# A minibinder interface on a bacterial pyridoxamine 5'-phosphate oxidase domain protein

The target was a bacterial protein containing a pyridoxamine 5'-phosphate oxidase N-terminal domain. Its site combined strands carrying hydrophobic and small polar side chains with helices and loops rich in lysine and arginine.

Target sequence: MEITDVQKFLADNHRGVLVTRKRDGWPQITLVTPVIDAQGRVIITSRGTTYKLKNIRRDPRVSMLVMGEEFSGSKYVQLHGTAEIISQPEAMDLLIYWQRQVKGEHPNWDEHRETMKKEQRVVIRINIEKVGPNKRG

Starting sequence of the 68-residue helical minibinder: DDEEEFRRVLDDVLDYAQPYLGSARSREEYEASMRDVRGAANLMFSLSGLSEADQERIRRRVEREFPR

Structure prediction before any mutation:
Amino acid sequence: MEITDVQKFLADNHRGVLVTRKRDGWPQITLVTPVIDAQGRVIITSRGTTYKLKNIRRDPRVSMLVMGEEFSGSKYVQLHGTAEIISQPEAMDLLIYWQRQVKGEHPNWDEHRETMKKEQRVVIRINIEKVGPNKRG
Amino acid sequence: DDEEEFRRVLDDVLDYAQPYLGSARSREEYEASMRDVRGAANLMFSLSGLSEADQERIRRRVEREFPR
């Protein structure tokens, strides 16, 4: 399985398990909703003060498992990469992109922008460096 | 410690829920989104080892943060 196969999988599958590193070096494992951008990078949103952001600021190496509809299914991909945190105002276009990918067209994008500002949301963008080892899924 | 783990899990659950529950435009969309959020939260609880009491505290907090 190539990086491009993982990128194609992310176009249709958004159930992600993100692994970041806590201060003591042990993993923090949580659920996120990843999408893929036009340059093949993984996009996740986060509130500006989450523990996952603190972990990424300390150590930007992350891993993610992305699964299809069910956990018992045979299809999944694994990726590893380096995360970057993009804050507002630069994050706003990516926050809109993420919302559109996950929820579709918003009836009032100005209202949505104000909500993102109020929540101080940021973008976590992952550059995929390795995929697998379980390439079948 | 246990309180830090609770806050970490609460943090992750609220962060996951926001785009689904915060953007719901109808009762039907809200109910569907809440089912999805509850499913994800249950998995996060299983990964954390939080007590049933702490799990229930988080569920109630989600309902308060994103009312119908």
């Amino acid at each position: 399985m190539e990086i491009t196969d993982v990128q194609k999988f992310l176009a249709d599958n958004h159930r992600g398990v993100l692994v970041t590193r806590k201060r003591d070096g042990w993993p923090q494992i949580t659920l996120v909703t990843p999408v893929i951008d036009a340059q093949g990078r993984v996009i996740i949103t986060s509130r500006g003060t989450t523990y996952k952001l603190k972990n990424i600021r300390r150590d930007p190496r992350v891993s993610m498992l992305v699964m299809g509809e069910e956990f018992s299914g045979s299809k999944y991909v694994q990726l590893h990469g380096t995360a970057e945190i993009i804050s507002q105002p630069e994050a706003m276009d990516l926050l809109i992109y993420w919302q559109r990918q996950v929820k579709g067209e918003h009836p009032n994008w100005d209202e949505h922008r104000e909500t993102m500002k109020k929540e101080q949301r940021v973008v976590i963008r992952i550059n995929i460096e390795k995929v697998g080892p379980n390439k079948r899924g | 410690d246990d309180e830090e783990e609770f806050r970490r899990v609460l943090d992750d659950v609220l962060d996951y829920a926001q785009p689904y529950l915060g953007s719901a435009r109808s009762r039907e969309e809200y109910e569907a989104s809440m089912r999805d959020v509850r499913g994800a939260a249950n998995l996060m609880f299983s990964l954390s080892g939080l007590s049933e009491a702490d799990q229930e505290r988080i569920r109630r907090r989600v309902e308060r943060e994103f009312p119908r």

All structures and outcomes here were computed, and none was checked by experiment. Each variant was made from, and compared with, the best design up to that point, called the working design.

## The aspartates of the first helix

The first variant, D12->Q, replaced a binder aspartate that hydrogen-bonded to target Q28 and T30 and formed a salt bridge with target K52. With the mutation in place, predicted binding fell. No reliable pose emerged, but the longer glutamine may have fitted poorly so close to the target's strand.

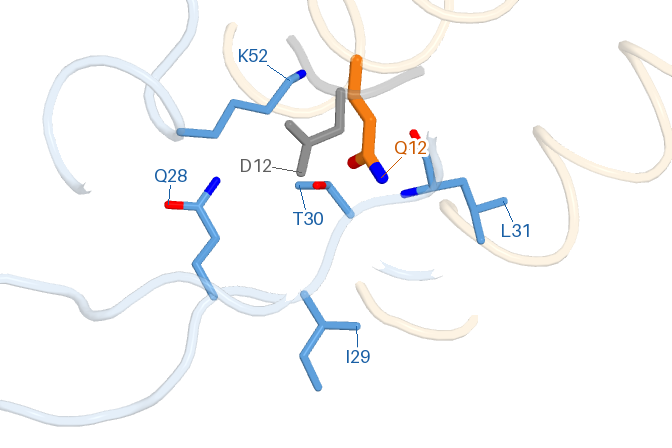
D12->Q near target Q28, T30 and K52, with the old side chain gray, the new one orange and target residues blue. Only one of the repeated predictions is pictured each time, with dashes for its possible hydrogen bonds; a bond that most other predictions lack is treated as absent in the text.

D15->W altered an aspartate that lay against target S46, R47 and T50, hydrogen-bonded to the R47 backbone and paired with target K52 and R121. In our computational screen, it was predicted to weaken binding greatly. The binder could not be placed with confidence, plausibly because a bulky, neutral ring suited this cationic pocket poorly.

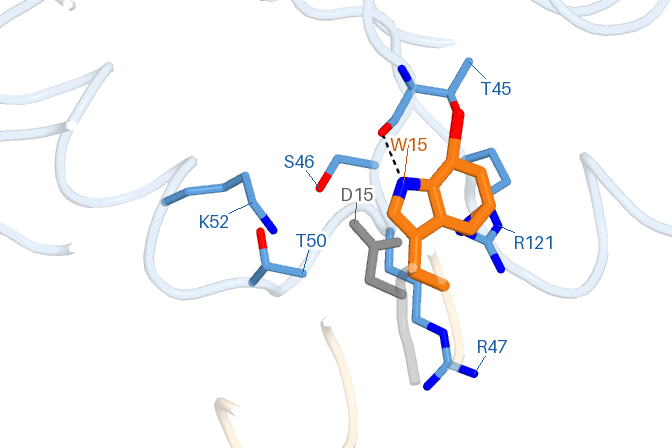
D15->W near target S46, R47, K52 and R121.

D15->L put a leucine into the same network of salt bridges and backbone bonding. Bearing this substitution, the binder was expected to bind far less strongly, again without a dependable pose. Since leucine is much nearer aspartate in size, lost charge and hydrogen bonding seemed a likelier common cause than bulk. The starting sequence remained the working design.

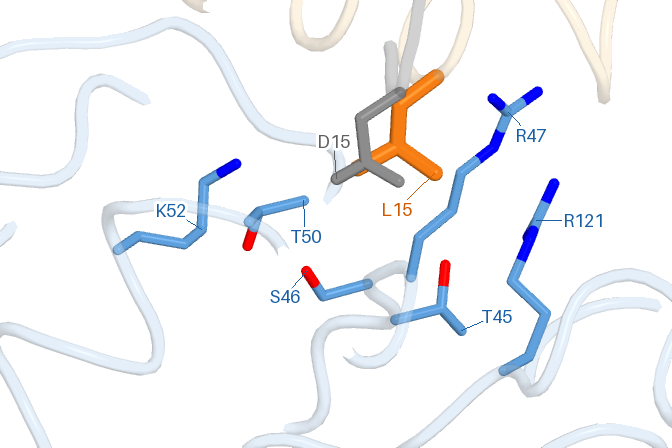
D15->L near target S46, R47, K52 and R121.

## The binder's loop and the interface edges

R25->K changed a binder loop residue that rested on target P107 and formed a salt bridge with target E111. Under this variant, the modelled interaction was essentially unaffected, and arginine was retained. Lysine kept the P107 contact without the salt bridge, suggesting that this ion pair contributed little.

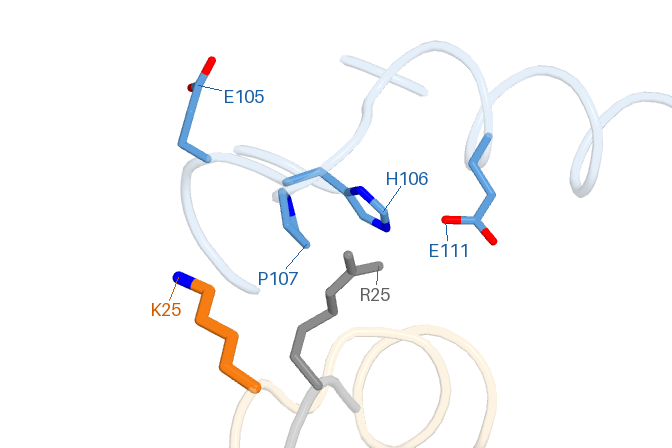
R25->K near target P107 and E111.

R7->Y + M44->L replaced an arginine that grazed target Y51 and a methionine lying against target L31. After these mutations, the binder was predicted to bind much as before, and the pair was not kept. The tyrosine settled against Y51, while the leucine only brushed target I29, T30 and L31. Their separate effects could have been small or opposed.

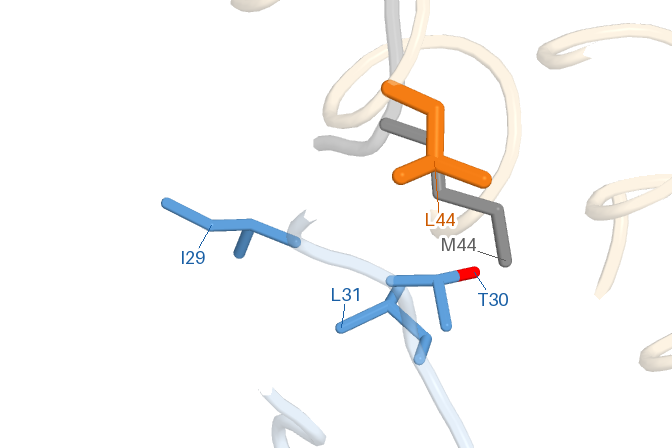
M44->L near target I29, T30 and L31.

S23->D altered a loop serine in marginal contact with target Q99 and K103. With it in place, predicted binding rose, and this became the working design. The aspartate hydrogen-bonded to target Q99 and H106 and formed a salt bridge with K103, which also bonded to the backbone of binder P19. A carboxylate probably anchored the loop to polar groups that serine had hardly engaged.

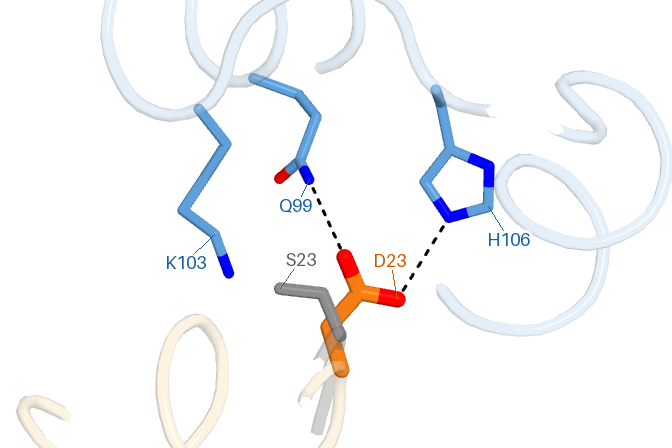
S23->D near target Q99, K103 and H106.

## The helical face along the target's strands

R8->E + D12->S changed an arginine touching target Q28, Y51 and the like-charged K22, and the aspartate bonded to target Q28, T30 and K52. In our screen, the pair was predicted to weaken binding and was dropped. The glutamate paired with K22 but left Q28, while the serine stayed against T30 and traded the aspartate's polar bonds for one to the target L31 backbone. The gains apparently did not cover the losses, though this variant could not apportion the cost.

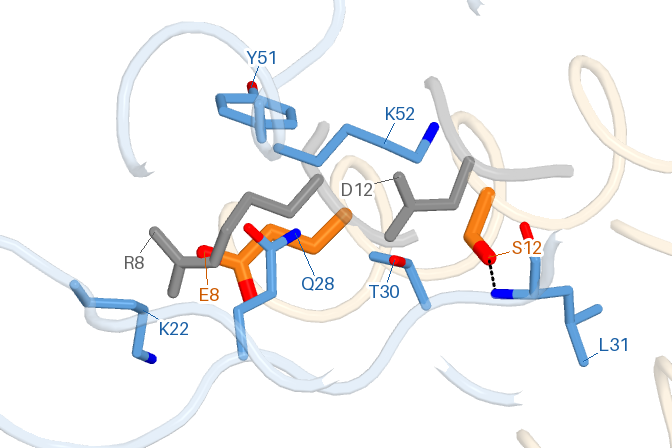
R8->E + D12->S near target K22, Q28, T30 and L31.

Y16->K + E29->D replaced a tyrosine seated on target L31 and V32 and a glutamate paired with target K103. Bearing both substitutions, the binder was predicted to bind far less strongly, and neither was kept. Its pose was uncertain. Placing a charge on a hydrophobic patch could have been costly, as could shortening the acid that reached K103.

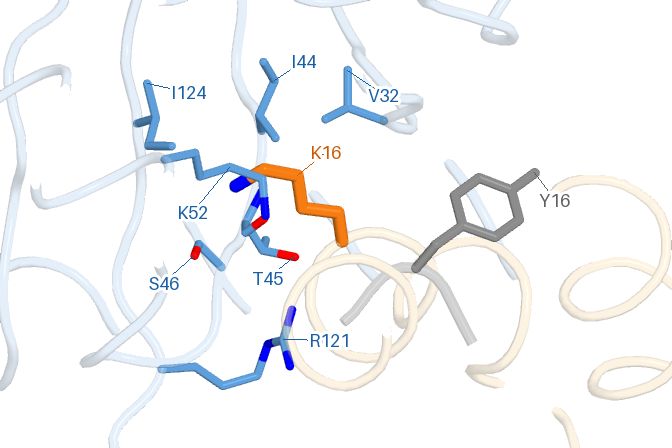
Y16->K, laid onto the earlier design's pose, near target V32, T45, K52 and R121.

D12->H returned to the aspartate held by target Q28, T30 and K52. Under this variant, interaction was computed to be strongly disfavoured, leaving the working design unchanged. No trustworthy pose was obtained. As with glutamine, a larger side chain may have lacked room against the strand.

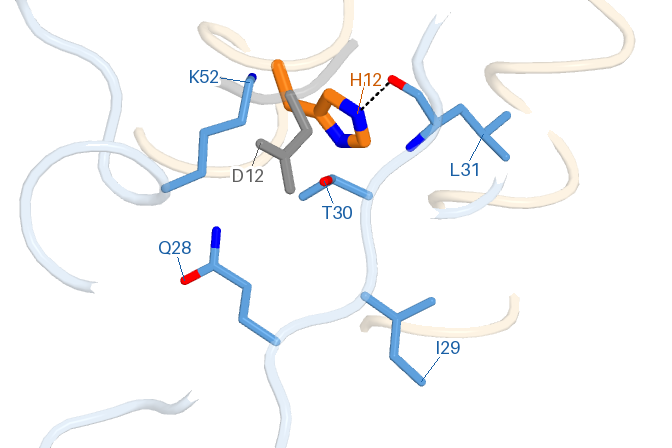
D12->H near target Q28, T30 and K52.

R8->E + L43->V changed the arginine beside target K22, Q28 and Y51 and a second-helix leucine touching target L31. After these mutations, the binder was expected to bind far more loosely, and both were discarded. The glutamate hydrogen-bonded to Q28 and the valine still met L31, but binder D11 lost its hold on Y51 and binder D15 left target T50. The pair may therefore have unseated the first helix.

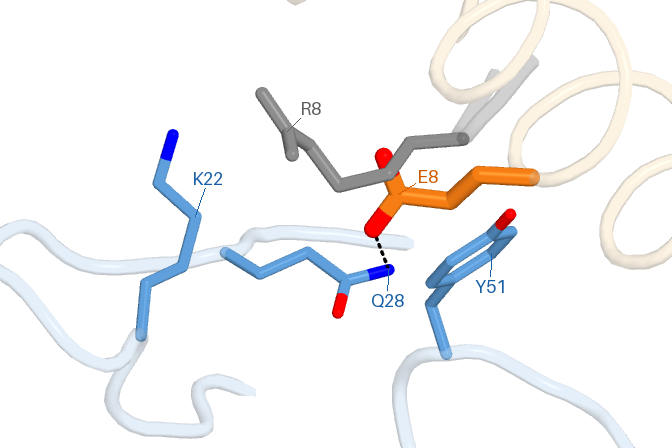
R8->E near target K22, Q28 and Y51.

D12->S + D36->H replaced the aspartate bonded to target Q28, T30 and K52 and another with no persistent target contact. With both in place, predicted binding rose, giving a new working design. The serine simply rested on T30, and the histidine found no steady partner. Binder Q18 gained contact with target R47 and R121, and the R121 salt bridge passed from binder D15 to D23. A small residue at binder position 12 may have let the helix settle, but an indirect contribution from the histidine could not be excluded.

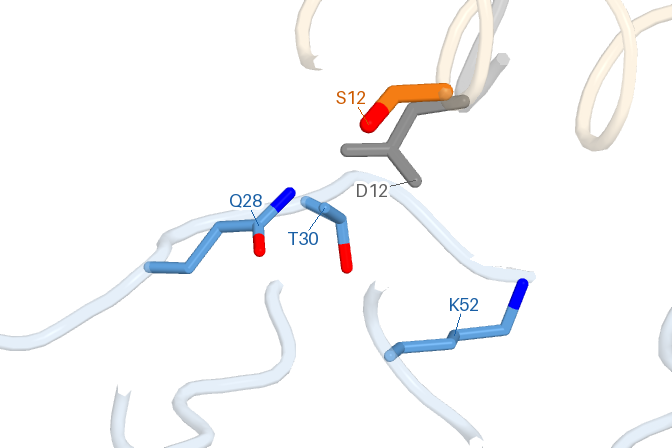
D12->S near target Q28, T30 and K52.

## The ends of the first helix and the hydrophobic patch

P19->E altered a proline that lay against target W98 and bonded through its backbone to target K103. In our computational screen, it was predicted to weaken binding, so proline stayed. The glutamate preserved both contacts and added a hydrogen bond to target T45 and a salt bridge with target R121, while binder Q18 and D23 lost contact with R121. The cost of stripping water from a carboxylate may have absorbed the gains.

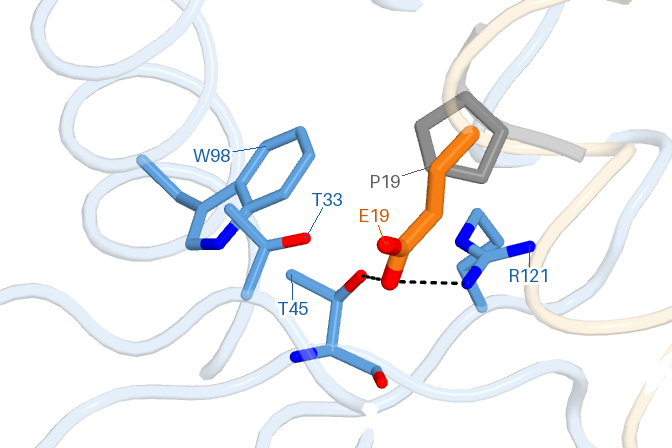
P19->E near target T45, W98 and R121.

R8->E was then made alone, where the arginine touched target K22 and Y51 and hydrogen-bonded to target Q28. Bearing this substitution, the binder was modelled as binding less strongly, and arginine was retained. The glutamate formed a salt bridge with K22 but lost Q28. Across the variants at this position, arginine's reach over the whole patch seemed more valuable than matching a single charge.

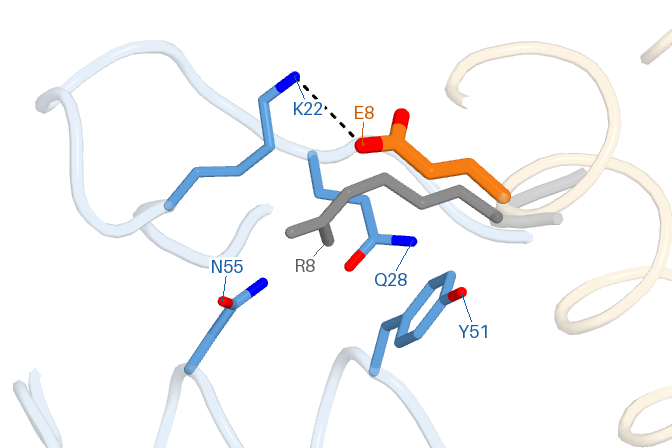
R8->E near target K22, Q28 and Y51.

M44->L, also made alone, replaced the methionine resting on target L31. Under this variant, interaction was predicted to be favoured, and the mutation joined the working design. The leucine fitted against both target I29 and L31, and binder S12 gained a hydrogen bond to the L31 backbone. Its branched shape probably suited the patch, although the neutral result alongside R7->Y, on an earlier design, suggested that the benefit depended on context.

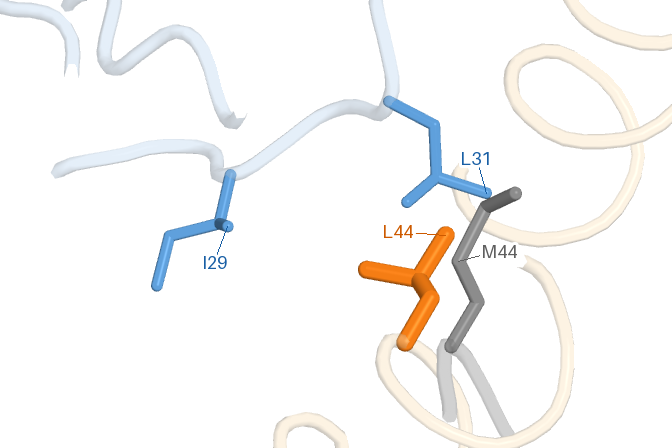
M44->L near target I29 and L31.

P19->E + A40->S changed the proline on target W98 and an alanine touching target L31. After these mutations, the binder was expected to bind about as before, and neither was adopted. The glutamate again engaged target T45 and R121, and the serine stayed on L31. New bonds from the binder's backbone to target R47 and K103 may have balanced the costs, which included a lost salt bridge between binder E29 and target K103.

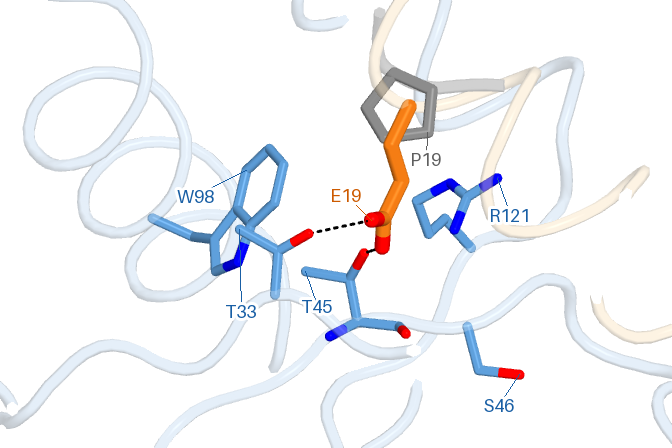
P19->E near target T45, S46, W98 and R121.

## The centre of the interface

R7->S + Y16->T replaced an arginine now lying against target Y51 and the tyrosine covering target L31 and V32. With the pair in place, predicted binding fell sharply, and it was set aside. The serine still met Y51, whereas the threonine exchanged the ring's packing for a hydrogen bond to the L31 backbone. Binder S12 also lost its strand contacts. Reduced hydrophobic cover was the likelier cause, though the mutations were not separated.

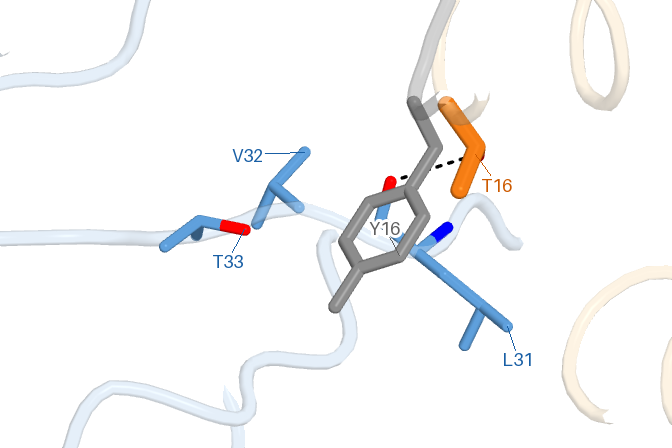
Y16->T near target L31, V32 and T33.

Y16->I exchanged that same tyrosine on target L31 and V32 for an aliphatic residue. In our screen, it was predicted to weaken binding greatly, and tyrosine stayed. No convincing pose was found. Hydrophobicity alone appeared insufficient, perhaps because isoleucine lacks the reach and flat surface of the ring.

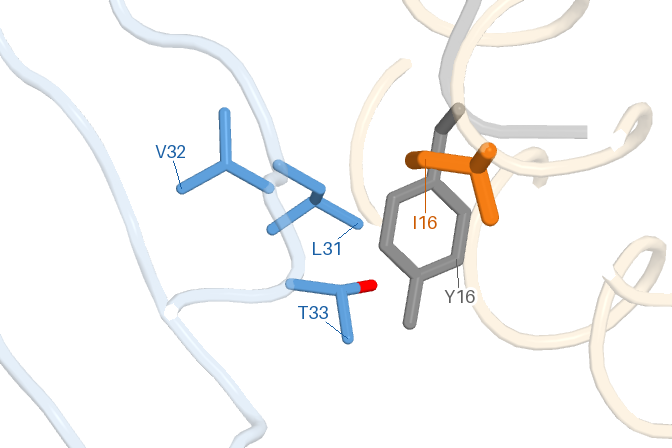
Y16->I near target L31, V32 and T33.

A40->S on its own added a hydroxyl to the alanine beside target L31. Bearing this substitution, the binder had about the same predicted binding strength, and the working design stood. The serine maintained the contact without new bonds, suggesting that either small side chain fitted.

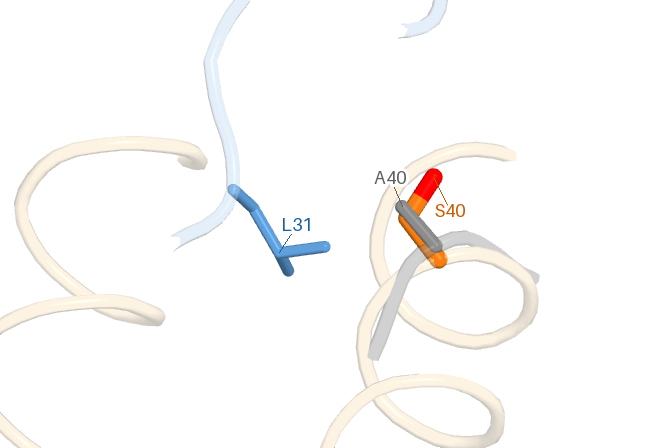
A40->S near target L31.

P19->E was repeated alone on the working design containing L44, where the proline still met target W98 and K103. Under this variant, the computed interaction was disfavoured, and proline was kept. The glutamate bonded to target T45 and R121, but its backbone lost K103, and binder E65 lost a salt bridge with target R47. In every setting tried, its added bonds seemed at best to offset disturbances elsewhere.

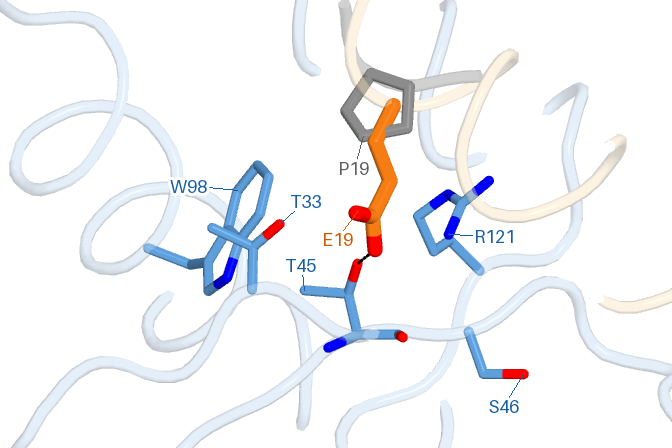
P19->E near target T33, T45, W98 and R121.

## The interface as a whole

The best design carried D12->S + S23->D + D36->H + M44->L. It was predicted to bind far better than the start, with a confidently modelled interface.

Final sequence: DDEEEFRRVLDSVLDYAQPYLGDARSREEYEASMRHVRGAANLLFSLSGLSEADQERIRRRVEREFPR

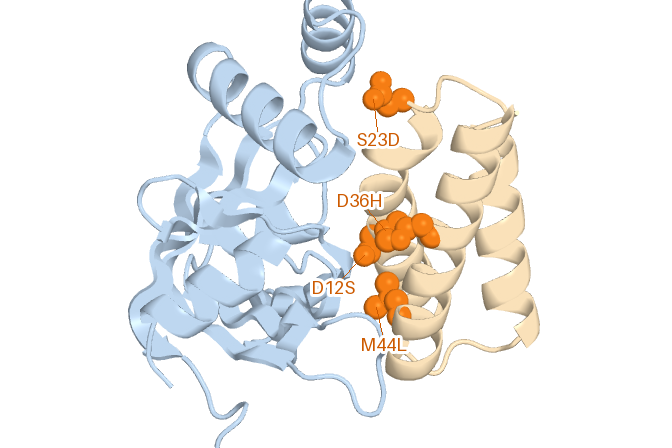
The final complex, with the target pale blue, the binder pale orange and side chains that differ from the start as orange spheres.

The predictions favoured a first helix anchored by binder D15, a carboxylate between target K52 and R121, and binder Y16, an aromatic ring over target L31 and V32. Around these, they preferred arginine at binder position 8, a short side chain at 12 and proline at 19 against target W98. Binder D11 held target T50 and Y51 but was never varied. Beyond that helix, they favoured aspartate at binder position 23, facing target Q99, K103 and H106, and, in the later background, leucine at 44 against target I29 and L31. Binder positions 25 and 40 tolerated conservative changes, while the role of binder H36 remained unresolved.

On the binder, the predictions argued against larger residues at 12, hydrophobic ones at 15, loss of the ring at 16 and glutamate at 8 or 19, even where it formed a new salt bridge. On this basic surface, added negative charge appeared to help where it engaged underused partners, and not where it replaced a side chain that already fitted well.